# Reading a nanobody interface on ferredoxin:thioredoxin reductase, one variant at a time

The target is ferredoxin:thioredoxin reductase from Myxococcota, possibly a single domain of it.

Target sequence: MASEVAKAKVRKFVETYAAKGPYGLYPEAPVVESVIDGLAENLEAHGKLYCPCVPIEDALARGRELVCPCTPHHDDIARQGHCDCSLFAAKDFVVLRRPVVKDGGNGGP

Starting nanobody sequence: QVQLQESGGGLVQPGGSLRLSCAASGSIEDFNLIGWYRQPPGKQREWVATIYSGGHTDYADSVKGRFAISRDNAKNTVYLQMNDLKPEDTAVYYCNALSLYTDSWGQGTQVTVSS

Predicted complex (target, then binder):
């Protein structure tokens, strides 16, 4: 596990980055915290913010392209409203949740 | 440690153009983003444009199609080309550069759009 110092540094950077432009953080805090934790682990183990959503050997092989914020995140946000790791999102992005509609229960009331 | 200095501001008539420069004391390739912000008289500072390390750019809606951000890595300088200027573009313009280790701001340059 990454140290609390590393997690705090990564969180500050991620929050500052999201505040400077058209993006924000993904709107579900537990998801964002999980990605921050993974970034902090990679920062401590490998010296850079390698993307925690791909195998580390792939991130090392592609280098800068997969150092957070990774090159694909602009296109991913434009296409789907959030990056694939669900760290950054368009500022107007919302997660729409619907009540569970039954497969094995009677709907009601 | 990296210092930023804006230049190119001034007085211009509506419809005119200006090019702002943000010169860095070191390499701009080390930053994840470099952006322009502006503070209109009596208002809070607002985002204008950003260029990211990979070259991707984004703009506030109020300036899309009129402003263009670019960079020259050899000169360690980021530019903001401002065309079709309007009185509401009057502000102090600030340059900002962000990395994991630093969040650097320039001192600002005044742009005034007035008859």

Structures and outcomes alike are computed by a prediction model, not measured, and may not reflect real binding. Residues are numbered sequentially along each chain shown.

## 1. Leu100→Arg

This variant replaces Leu100, in the nanobody's CDR3, with arginine. The substitution is predicted to be strongly harmful, so the starting design remains the current lead. Leu100 packs against the target's Lys9, Phe13, Leu43 and Leu49, a largely nonpolar surface. The model finds no reliable placement for Arg100. A likely reason is that a long, charged side chain is poorly suited to a patch that had been covered by a greasy one.

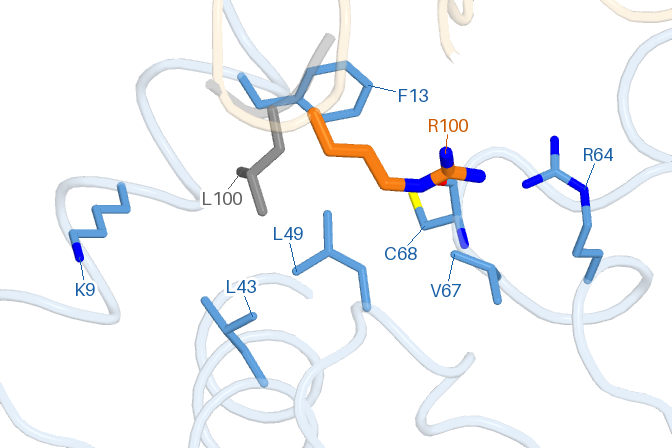
Close-up of Leu100→Arg, with the old side chain in gray, the new one in orange and target residues including Lys9, Phe13, Leu43 and Leu49 in blue. In every panel, a dashed line is a polar contact in that particular model; the text goes by what most predictions agree on, which may be fewer bonds.

## 2. Tyr101→Glu

Next door in CDR3, Tyr101 becomes glutamate. The variant is superior by the score, and Glu101 is carried forward in the new current lead. Tyr101 had only a marginal contact with the target's Lys9, whereas Glu101 forms a salt bridge with it. Opposite charges plausibly account for the gain. Other contacts appear too: the side chain of Asn32 hydrogen-bonds to the backbone of target Cys68, Leu33 reaches target Pro69, and Tyr52 hydrogen-bonds to target Tyr17.

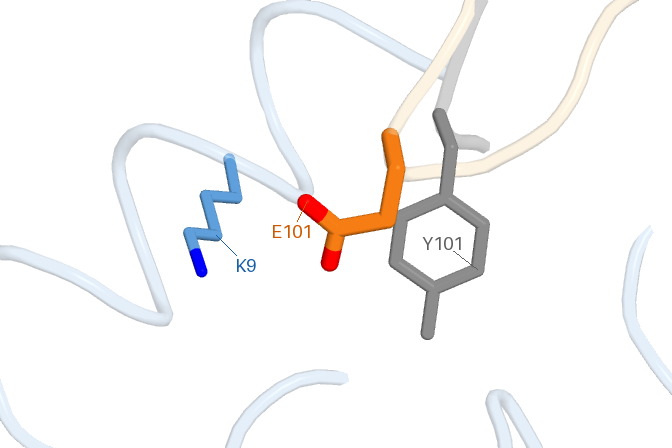
Close-up of Tyr101→Glu beside target residue Lys9.

## 3. Glu29→Arg with Ser99→Gly

This variant combines a charge reversal at position 29 in CDR1 with the loss of a small side chain at position 99 in CDR3. Together the substitutions are predicted to be tolerated, with no real change, and the current lead stays as it was. Glu29 forms a salt bridge with the target's Arg64. Arg29 instead places like charge near it, though its backbone hydrogen-bonds to Arg64. That bond, and new packing by Leu33 on target Phe13 and His56 on target Thr71, may offset the lost attraction. Position 99 lies only at the edge of Phe13 in either form.

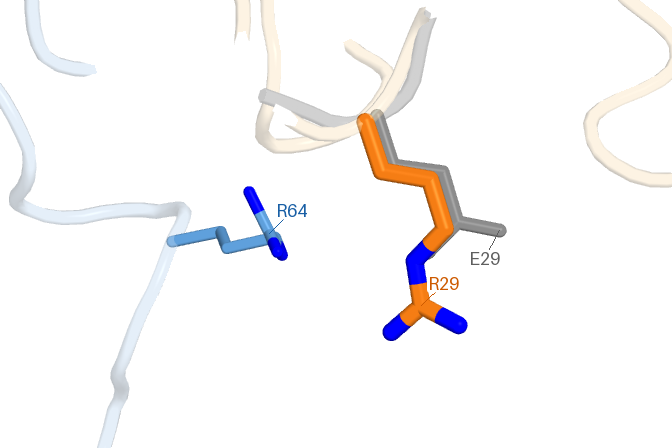
Close-up of Glu29→Arg beside target residue Arg64.

## 4. Asn32→Trp with Ser99→Trp

Here two tryptophans go in, one at position 32 in CDR1 and one at position 99 in CDR3. The pair is predicted to destabilize the complex severely, and neither is kept. Asn32 packs on the target's Phe13 and hydrogen-bonds through its side chain to the backbone of Cys68. Trp32 touches more of the target, covering Phe13, Leu49, Cys68 and Pro69, but the hydrogen bond goes. Trp99 finds no stable partner. Glu29 also loses its salt bridge with target Arg64, and Asp58 its hydrogen bond to target Tyr23. Two such bulky side chains may push the loops out of place, though the pair cannot show which matters more.

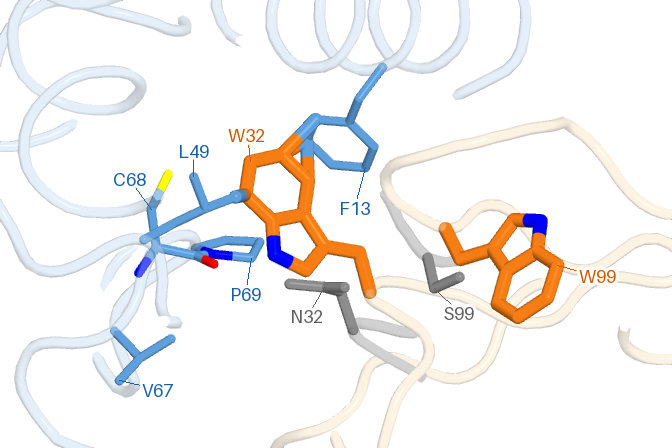
Close-up of Asn32→Trp and Ser99→Trp, with target residues Phe13, Leu49, Val67, Cys68 and Pro69.

## 5. Leu100→Pro with Asp103→Gly

Both substitutions fall in CDR3: proline replaces Leu100, and glycine replaces Asp103. The variant is predicted to be harmless, about level with the current lead, which does not change. Pro100 still packs on the target's Lys9, Phe13, Leu43 and Leu49, losing only Val10. Gly103 gives up the salt bridge that Asp103 makes with target Lys20. Proline is nonpolar like leucine, which probably helps it keep most of this surface. The apparent cost of losing the salt bridge is small, at least in this combination.

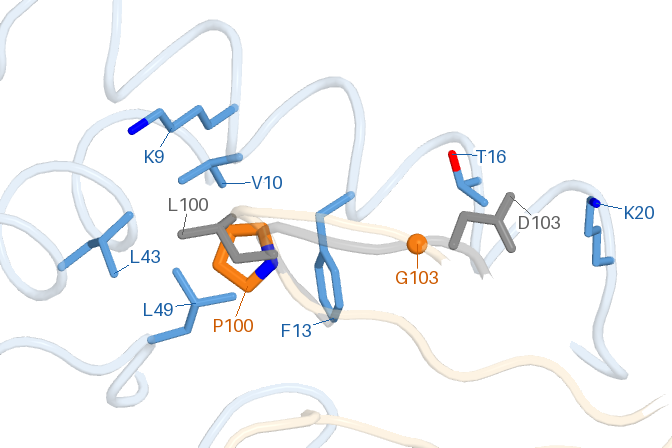
Close-up of Leu100→Pro and Asp103→Gly, with target residues including Lys9, Phe13, Lys20, Leu43 and Leu49.

## 6. Tyr52→Val with Leu98→Asp

This variant trims Tyr52 in CDR2 to valine and turns Leu98 in CDR3 into aspartate. It is predicted to be severely damaging, and the current lead is retained. Tyr52 packs on the target's Tyr17, Pro69, His73 and His74 and hydrogen-bonds to Tyr17; Val52 keeps only Pro69. Leu98 packs on target Phe13, Thr16 and Tyr17. Asp98 holds on to Phe13 and gains a salt bridge with target Lys20, evidently not enough to compensate. The likely problem is lost nonpolar and aromatic packing, but the two positions cannot be separated here.

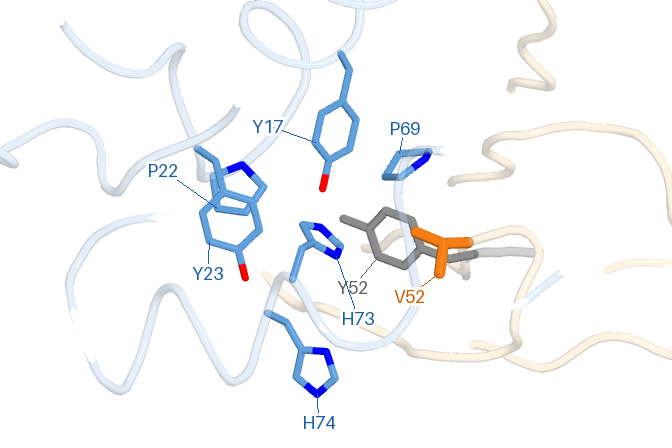
Close-up of Tyr52→Val, with target residues Tyr17, Pro22, Tyr23, Pro69, His73 and His74.

## 7. Asn96→Gly

Asn96, in CDR3, loses its side chain to become glycine. The substitution is predicted to be tolerated, leaving the score essentially level and the current lead in place. Asn96 hydrogen-bonds to the target's Lys20, while Gly96 has only slight contact with it. Tyr37 and Leu33 both pick up contacts with Lys20, which may make up for the loss. Elsewhere the Glu29 salt bridge with target Arg64 and the Asn32 hydrogen bond to target Cys68 disappear, so the even result is not fully explained by the contacts.

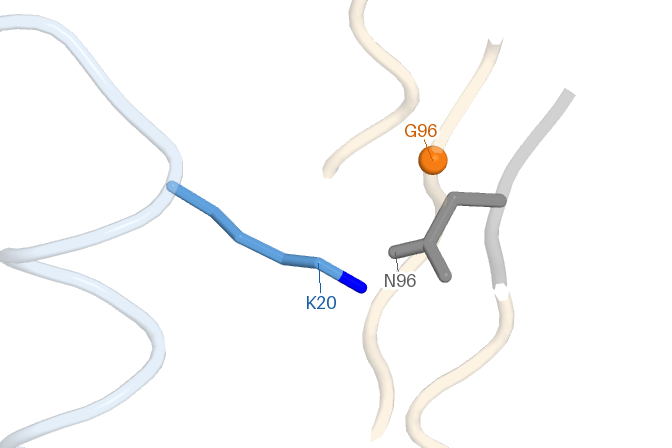
Close-up of Asn96→Gly beside target residue Lys20.

## 8. Tyr52→Phe

At position 52 in CDR2, phenylalanine replaces tyrosine, removing just the hydroxyl group. By the score the variant is neither superior nor inferior to any meaningful degree, and the current lead keeps its tyrosine. Phe52 loses the hydrogen bond to the target's Tyr17 and the packing on His74, but still covers Tyr17, Pro69 and His73. This suggests that the ring's packing matters more here than the hydroxyl.

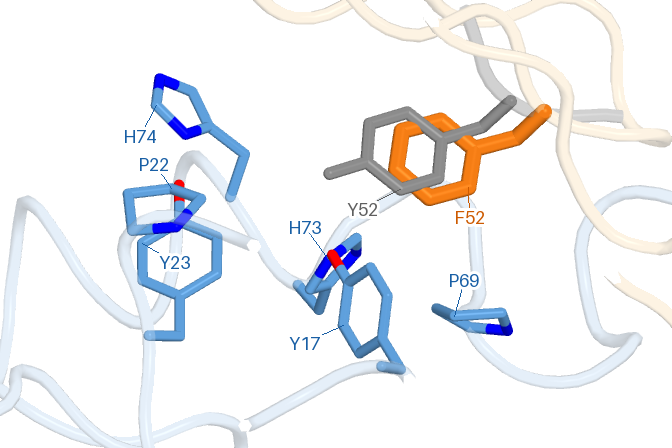
Close-up of Tyr52→Phe, with target residues Tyr17, Pro22, Tyr23, Pro69, His73 and His74.

## 9. Asn32→Asp with Ser53→Arg

This variant puts aspartate at position 32 in CDR1 and arginine at position 53 in CDR2. The two are predicted to be harmless together, and the current lead is unchanged. Asp32 loses Asn32's hydrogen bond to the target's Cys68 but packs on Phe13, Tyr17 and Pro69. Arg53 makes a new hydrogen bond from its side chain to the backbone of target Pro69, yet sits close to target Arg64. Like charges there may cancel what the new bond offers. Glu29 also loses its salt bridge with Arg64.

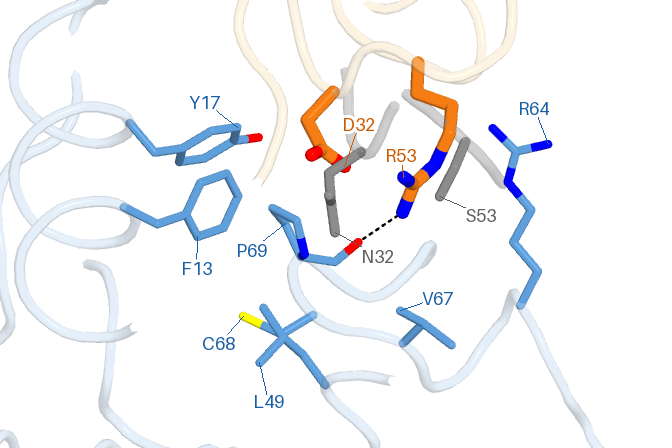
Close-up of Asn32→Asp and Ser53→Arg, with target residues including Phe13, Tyr17, Arg64, Cys68 and Pro69.

## 10. Ser53→Arg with Thr57→Ile

Arginine appears at position 53 again, now beside a change of Thr57 to isoleucine, also in CDR2. The score barely moves: the variant is predicted to be tolerated, and it does not displace the current lead. The Arg53 side chain hydrogen-bonds to the backbone of the target's Val67 and Pro69, but again lies near the like charge of target Arg64. As before, that may balance the gain. Position 57 makes no lasting contact with the target in either form.

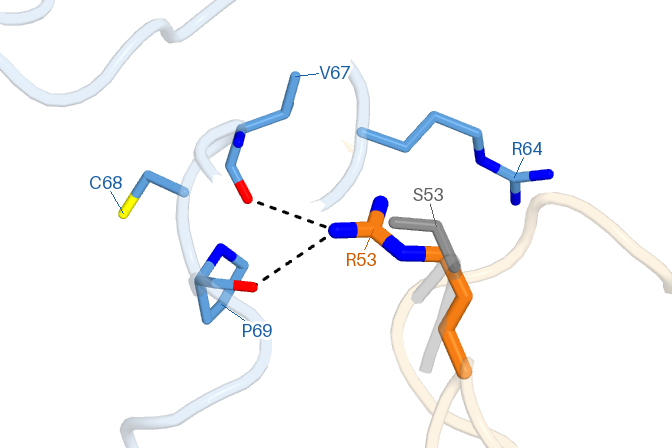
Close-up of Ser53→Arg, with target residues Arg64, Val67, Cys68 and Pro69.

## 11. Ser99→Asn with Leu100→Ile

Two adjacent CDR3 residues change, Ser99 to asparagine and Leu100 to isoleucine. Together they are predicted to be helpful, and both join Glu101 in the new current lead. Ile100 packs on the same target residues as leucine did: Lys9, Val10, Phe13, Leu43 and Leu49. Asn99, like Ser99, only grazes target Phe13. Leu33 gains packing on Phe13. These contacts hardly explain the improvement, and the pair does not reveal which substitution brings it.

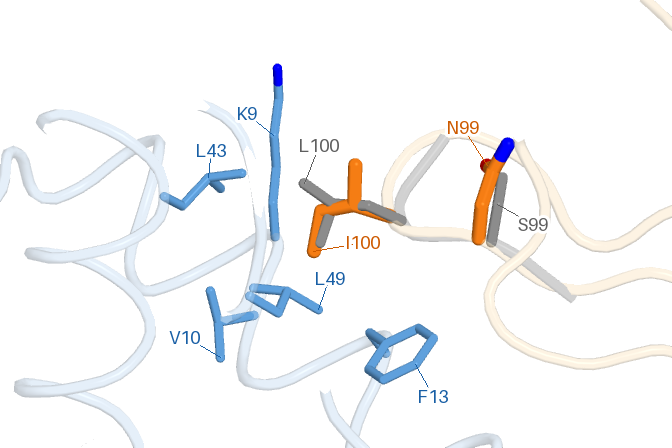
Close-up of Ser99→Asn and Leu100→Ile, with target residues Lys9, Val10, Phe13, Leu43 and Leu49.

## 12. Asp58→Leu with Glu101→Ser

This variant places leucine at position 58 in CDR2 and serine at position 101 in CDR3. Its predicted effect is neutral, so the current lead keeps Asp58 and Glu101. Asp58 hydrogen-bonds to the target's Tyr23 and His74; Leu58 exchanges this for packing on Pro22 and Tyr23. Ser101 no longer reaches target Lys9, ending the salt bridge. Nonpolar packing by Leu58 may offset the lost polar contacts, but only the combined result is known.

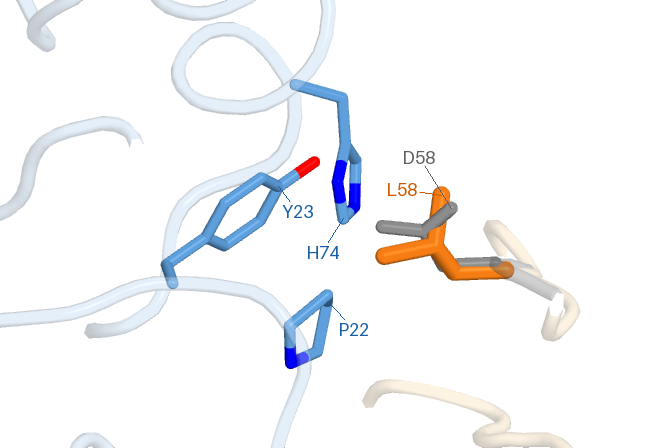
Close-up of Asp58→Leu, with target residues Pro22, Tyr23 and His74.

## 13. His56→Asp with Asp58→Asn

In CDR2, His56 becomes aspartate and Asp58 becomes asparagine. The pair is predicted to stabilize the complex, and both substitutions enter the new current lead alongside Glu101, Asn99 and Ile100. His56 only packs on the target's His74, whereas Asp56 packs on and hydrogen-bonds to both Thr71 and His74. Asn58 keeps the hydrogen bond to target Tyr23 but gives up contact with His74. A small, polar residue at 56 plausibly suits these polar neighbors, though neither substitution is tested alone.

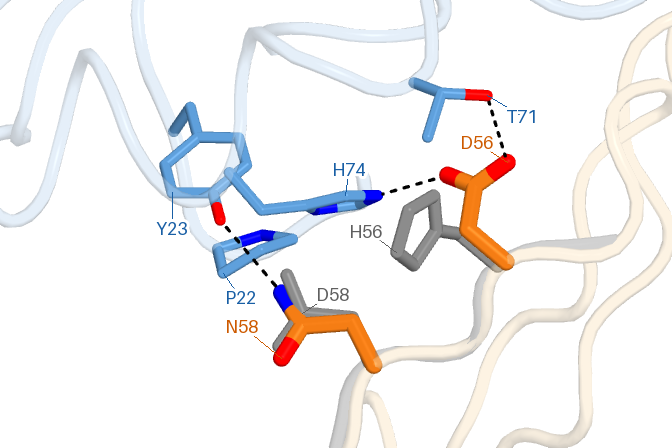
Close-up of His56→Asp and Asp58→Asn, with target residues Pro22, Tyr23, Thr71 and His74.

## 14. Glu29→Tyr with Gly54→Asp

Tyrosine replaces Glu29 in CDR1, and aspartate replaces Gly54 in CDR2. By the score this variant is far inferior, and the current lead stands. Tyr29 packs on and hydrogen-bonds to the target's Arg64, but the salt bridge is gone. Asp54 packs on target Arg64 and Glu65 and hydrogen-bonds to Thr71, while Asp56 loses its own contacts with Thr71 and its packing on His74. Placing Asp54 against the like-charged Glu65 may be part of the trouble; the share due to Tyr29 is unknown.

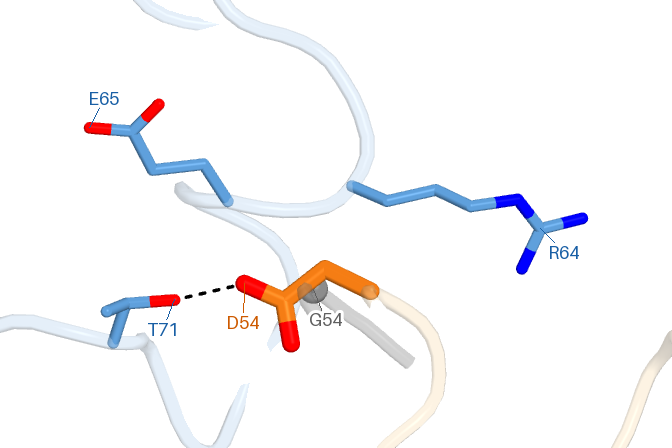
Close-up of Gly54→Asp, with target residues Arg64, Glu65 and Thr71.

## 15. Glu101→Asp

Glu101, in CDR3, is shortened to aspartate. The substitution is predicted to be harmless, giving no clear gain or loss, and glutamate stays in the current lead. Both side chains form a salt bridge with the target's Lys9. Keeping the negative charge probably matters more than the small difference in length.

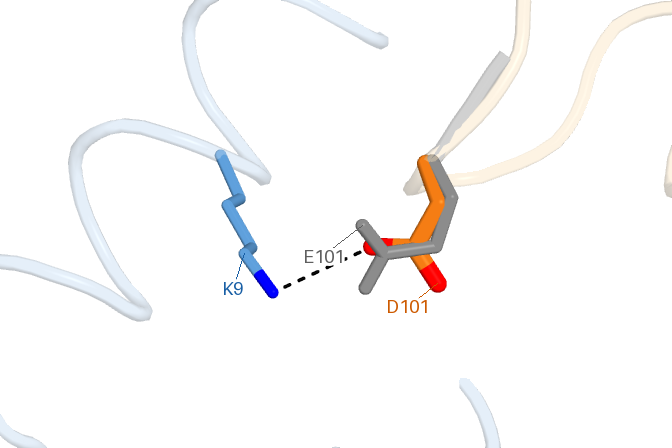
Close-up of Glu101→Asp beside target residue Lys9.

## 16. Tyr52→His

Histidine takes the place of Tyr52 in CDR2. The variant is predicted to be highly damaging, and the current lead retains tyrosine. His52 packs on the target's Pro69 and hydrogen-bonds through its side chain to the backbone of Val67 and Pro69, but it abandons Tyr17, His73 and His74. Asp56 also loses its hydrogen bonds to target Thr71 and His74. The smaller, more polar ring is probably a poor replacement for tyrosine's broad packing surface.

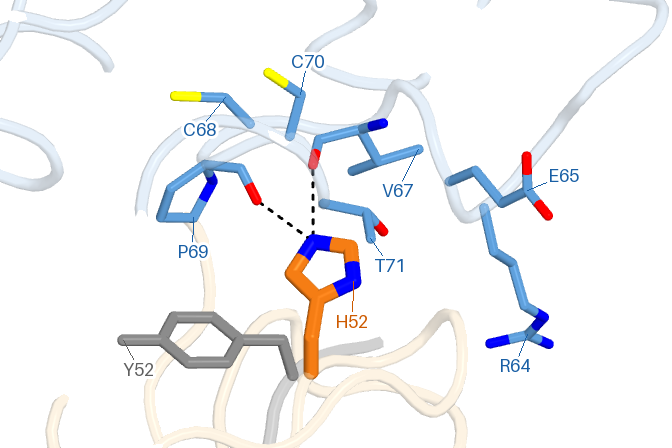
Close-up of Tyr52→His, with target residues including Val67, Cys68, Pro69 and Thr71.

## 17. Asp56→Tyr with Ile100→Leu

This variant introduces tyrosine at position 56 in CDR2 and restores leucine at position 100 in CDR3. The combination is predicted to be harmful, and the current lead keeps Asp56 and Ile100. Tyr56 still packs on the target's Thr71 and His74 but loses both hydrogen bonds. Leu100 covers the same target residues as Ile100. The lost polar contacts at 56 are therefore a reasonable suspect, although a contribution from position 100 cannot be excluded.

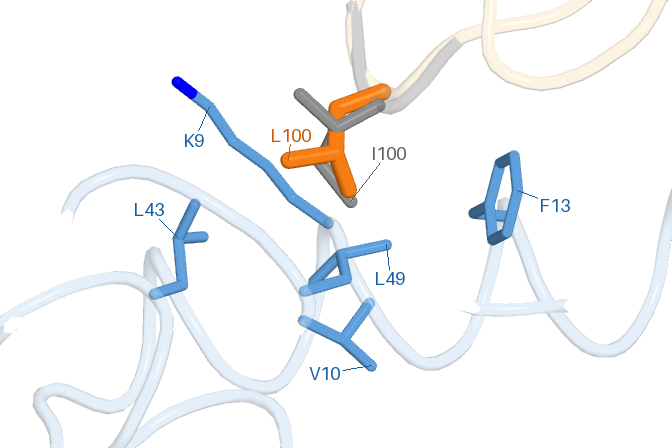
Close-up of Ile100→Leu, with target residues Lys9, Val10, Phe13, Leu43 and Leu49.

## 18. Glu29→Asp with Asp56→Arg

Aspartate replaces Glu29 in CDR1, while arginine replaces Asp56 in CDR2. The variant is inferior by the score, and neither substitution is adopted. Asp29 preserves both the salt bridge and the backbone hydrogen bond to the target's Arg64. Arg56 packs on target His74 and forms a new salt bridge with Asp75, but loses Thr71 and the hydrogen bond to His74. The contacts do not settle why this exchange is unfavorable.

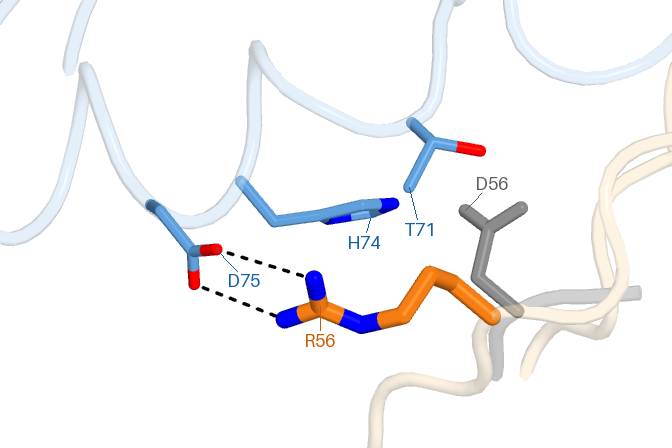
Close-up of Asp56→Arg, with target residues Thr71, His74 and Asp75.

## The best design

The lead from the His56→Asp and Asp58→Asn variant is the best overall, and is predicted to be far superior to the start. It carries Asp56, Asn58, Asn99, Ile100 and Glu101.

Best nanobody sequence: QVQLQESGGGLVQPGGSLRLSCAASGSIEDFNLIGWYRQPPGKQREWVATIYSGGDTNYADSVKGRFAISRDNAKNTVYLQMNDLKPEDTAVYYCNALNIETDSWGQGTQVTVSS

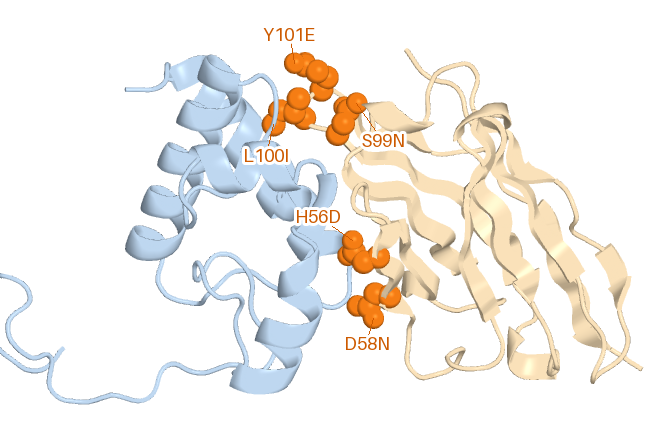
The whole final complex, with the target in pale blue, the binder in pale orange and the side chains that differ from the start as orange spheres.

## What this target wants from a binder

The predictions favor a nonpolar CDR3 core. At position 100, leucine or isoleucine covers the target's Lys9, Val10, Phe13, Leu43 and Leu49; proline is tolerated in combination, but arginine is strongly disfavored. Leu98 is best left nonpolar, with the caution that aspartate there was tried only alongside a change at 52.

Position 52 calls for a large aromatic side chain against target Tyr17 and His73. Tyrosine and phenylalanine serve about equally well, whereas histidine is a poor substitute and valine fared badly in its pair.

Around this core, charge should complement the target. An acidic residue at 101 suits Lys9, and glutamate and aspartate score alike; serine was neutral only in a pair. Asp56 appears to suit Thr71 and His74, since variants replacing it with tyrosine or arginine did worse, though always with a second substitution. Asn58 accompanies it in the best design, but its own value is unproven.

Not every contact earns its keep. Asn96 can lose its hydrogen bond to Lys20 at little predicted cost, and arginine at 53 adds bonds without adding benefit. Glu29 pairs sensibly with Arg64, yet arginine there was tolerated in combination, so its importance remains uncertain.

The predictions advise against charge in the nonpolar patch, paired tryptophans at 32 and 99, and the combination of Tyr29 with Asp54. More contacts alone do not ensure a better predicted binder; the kind of side chain matters as much.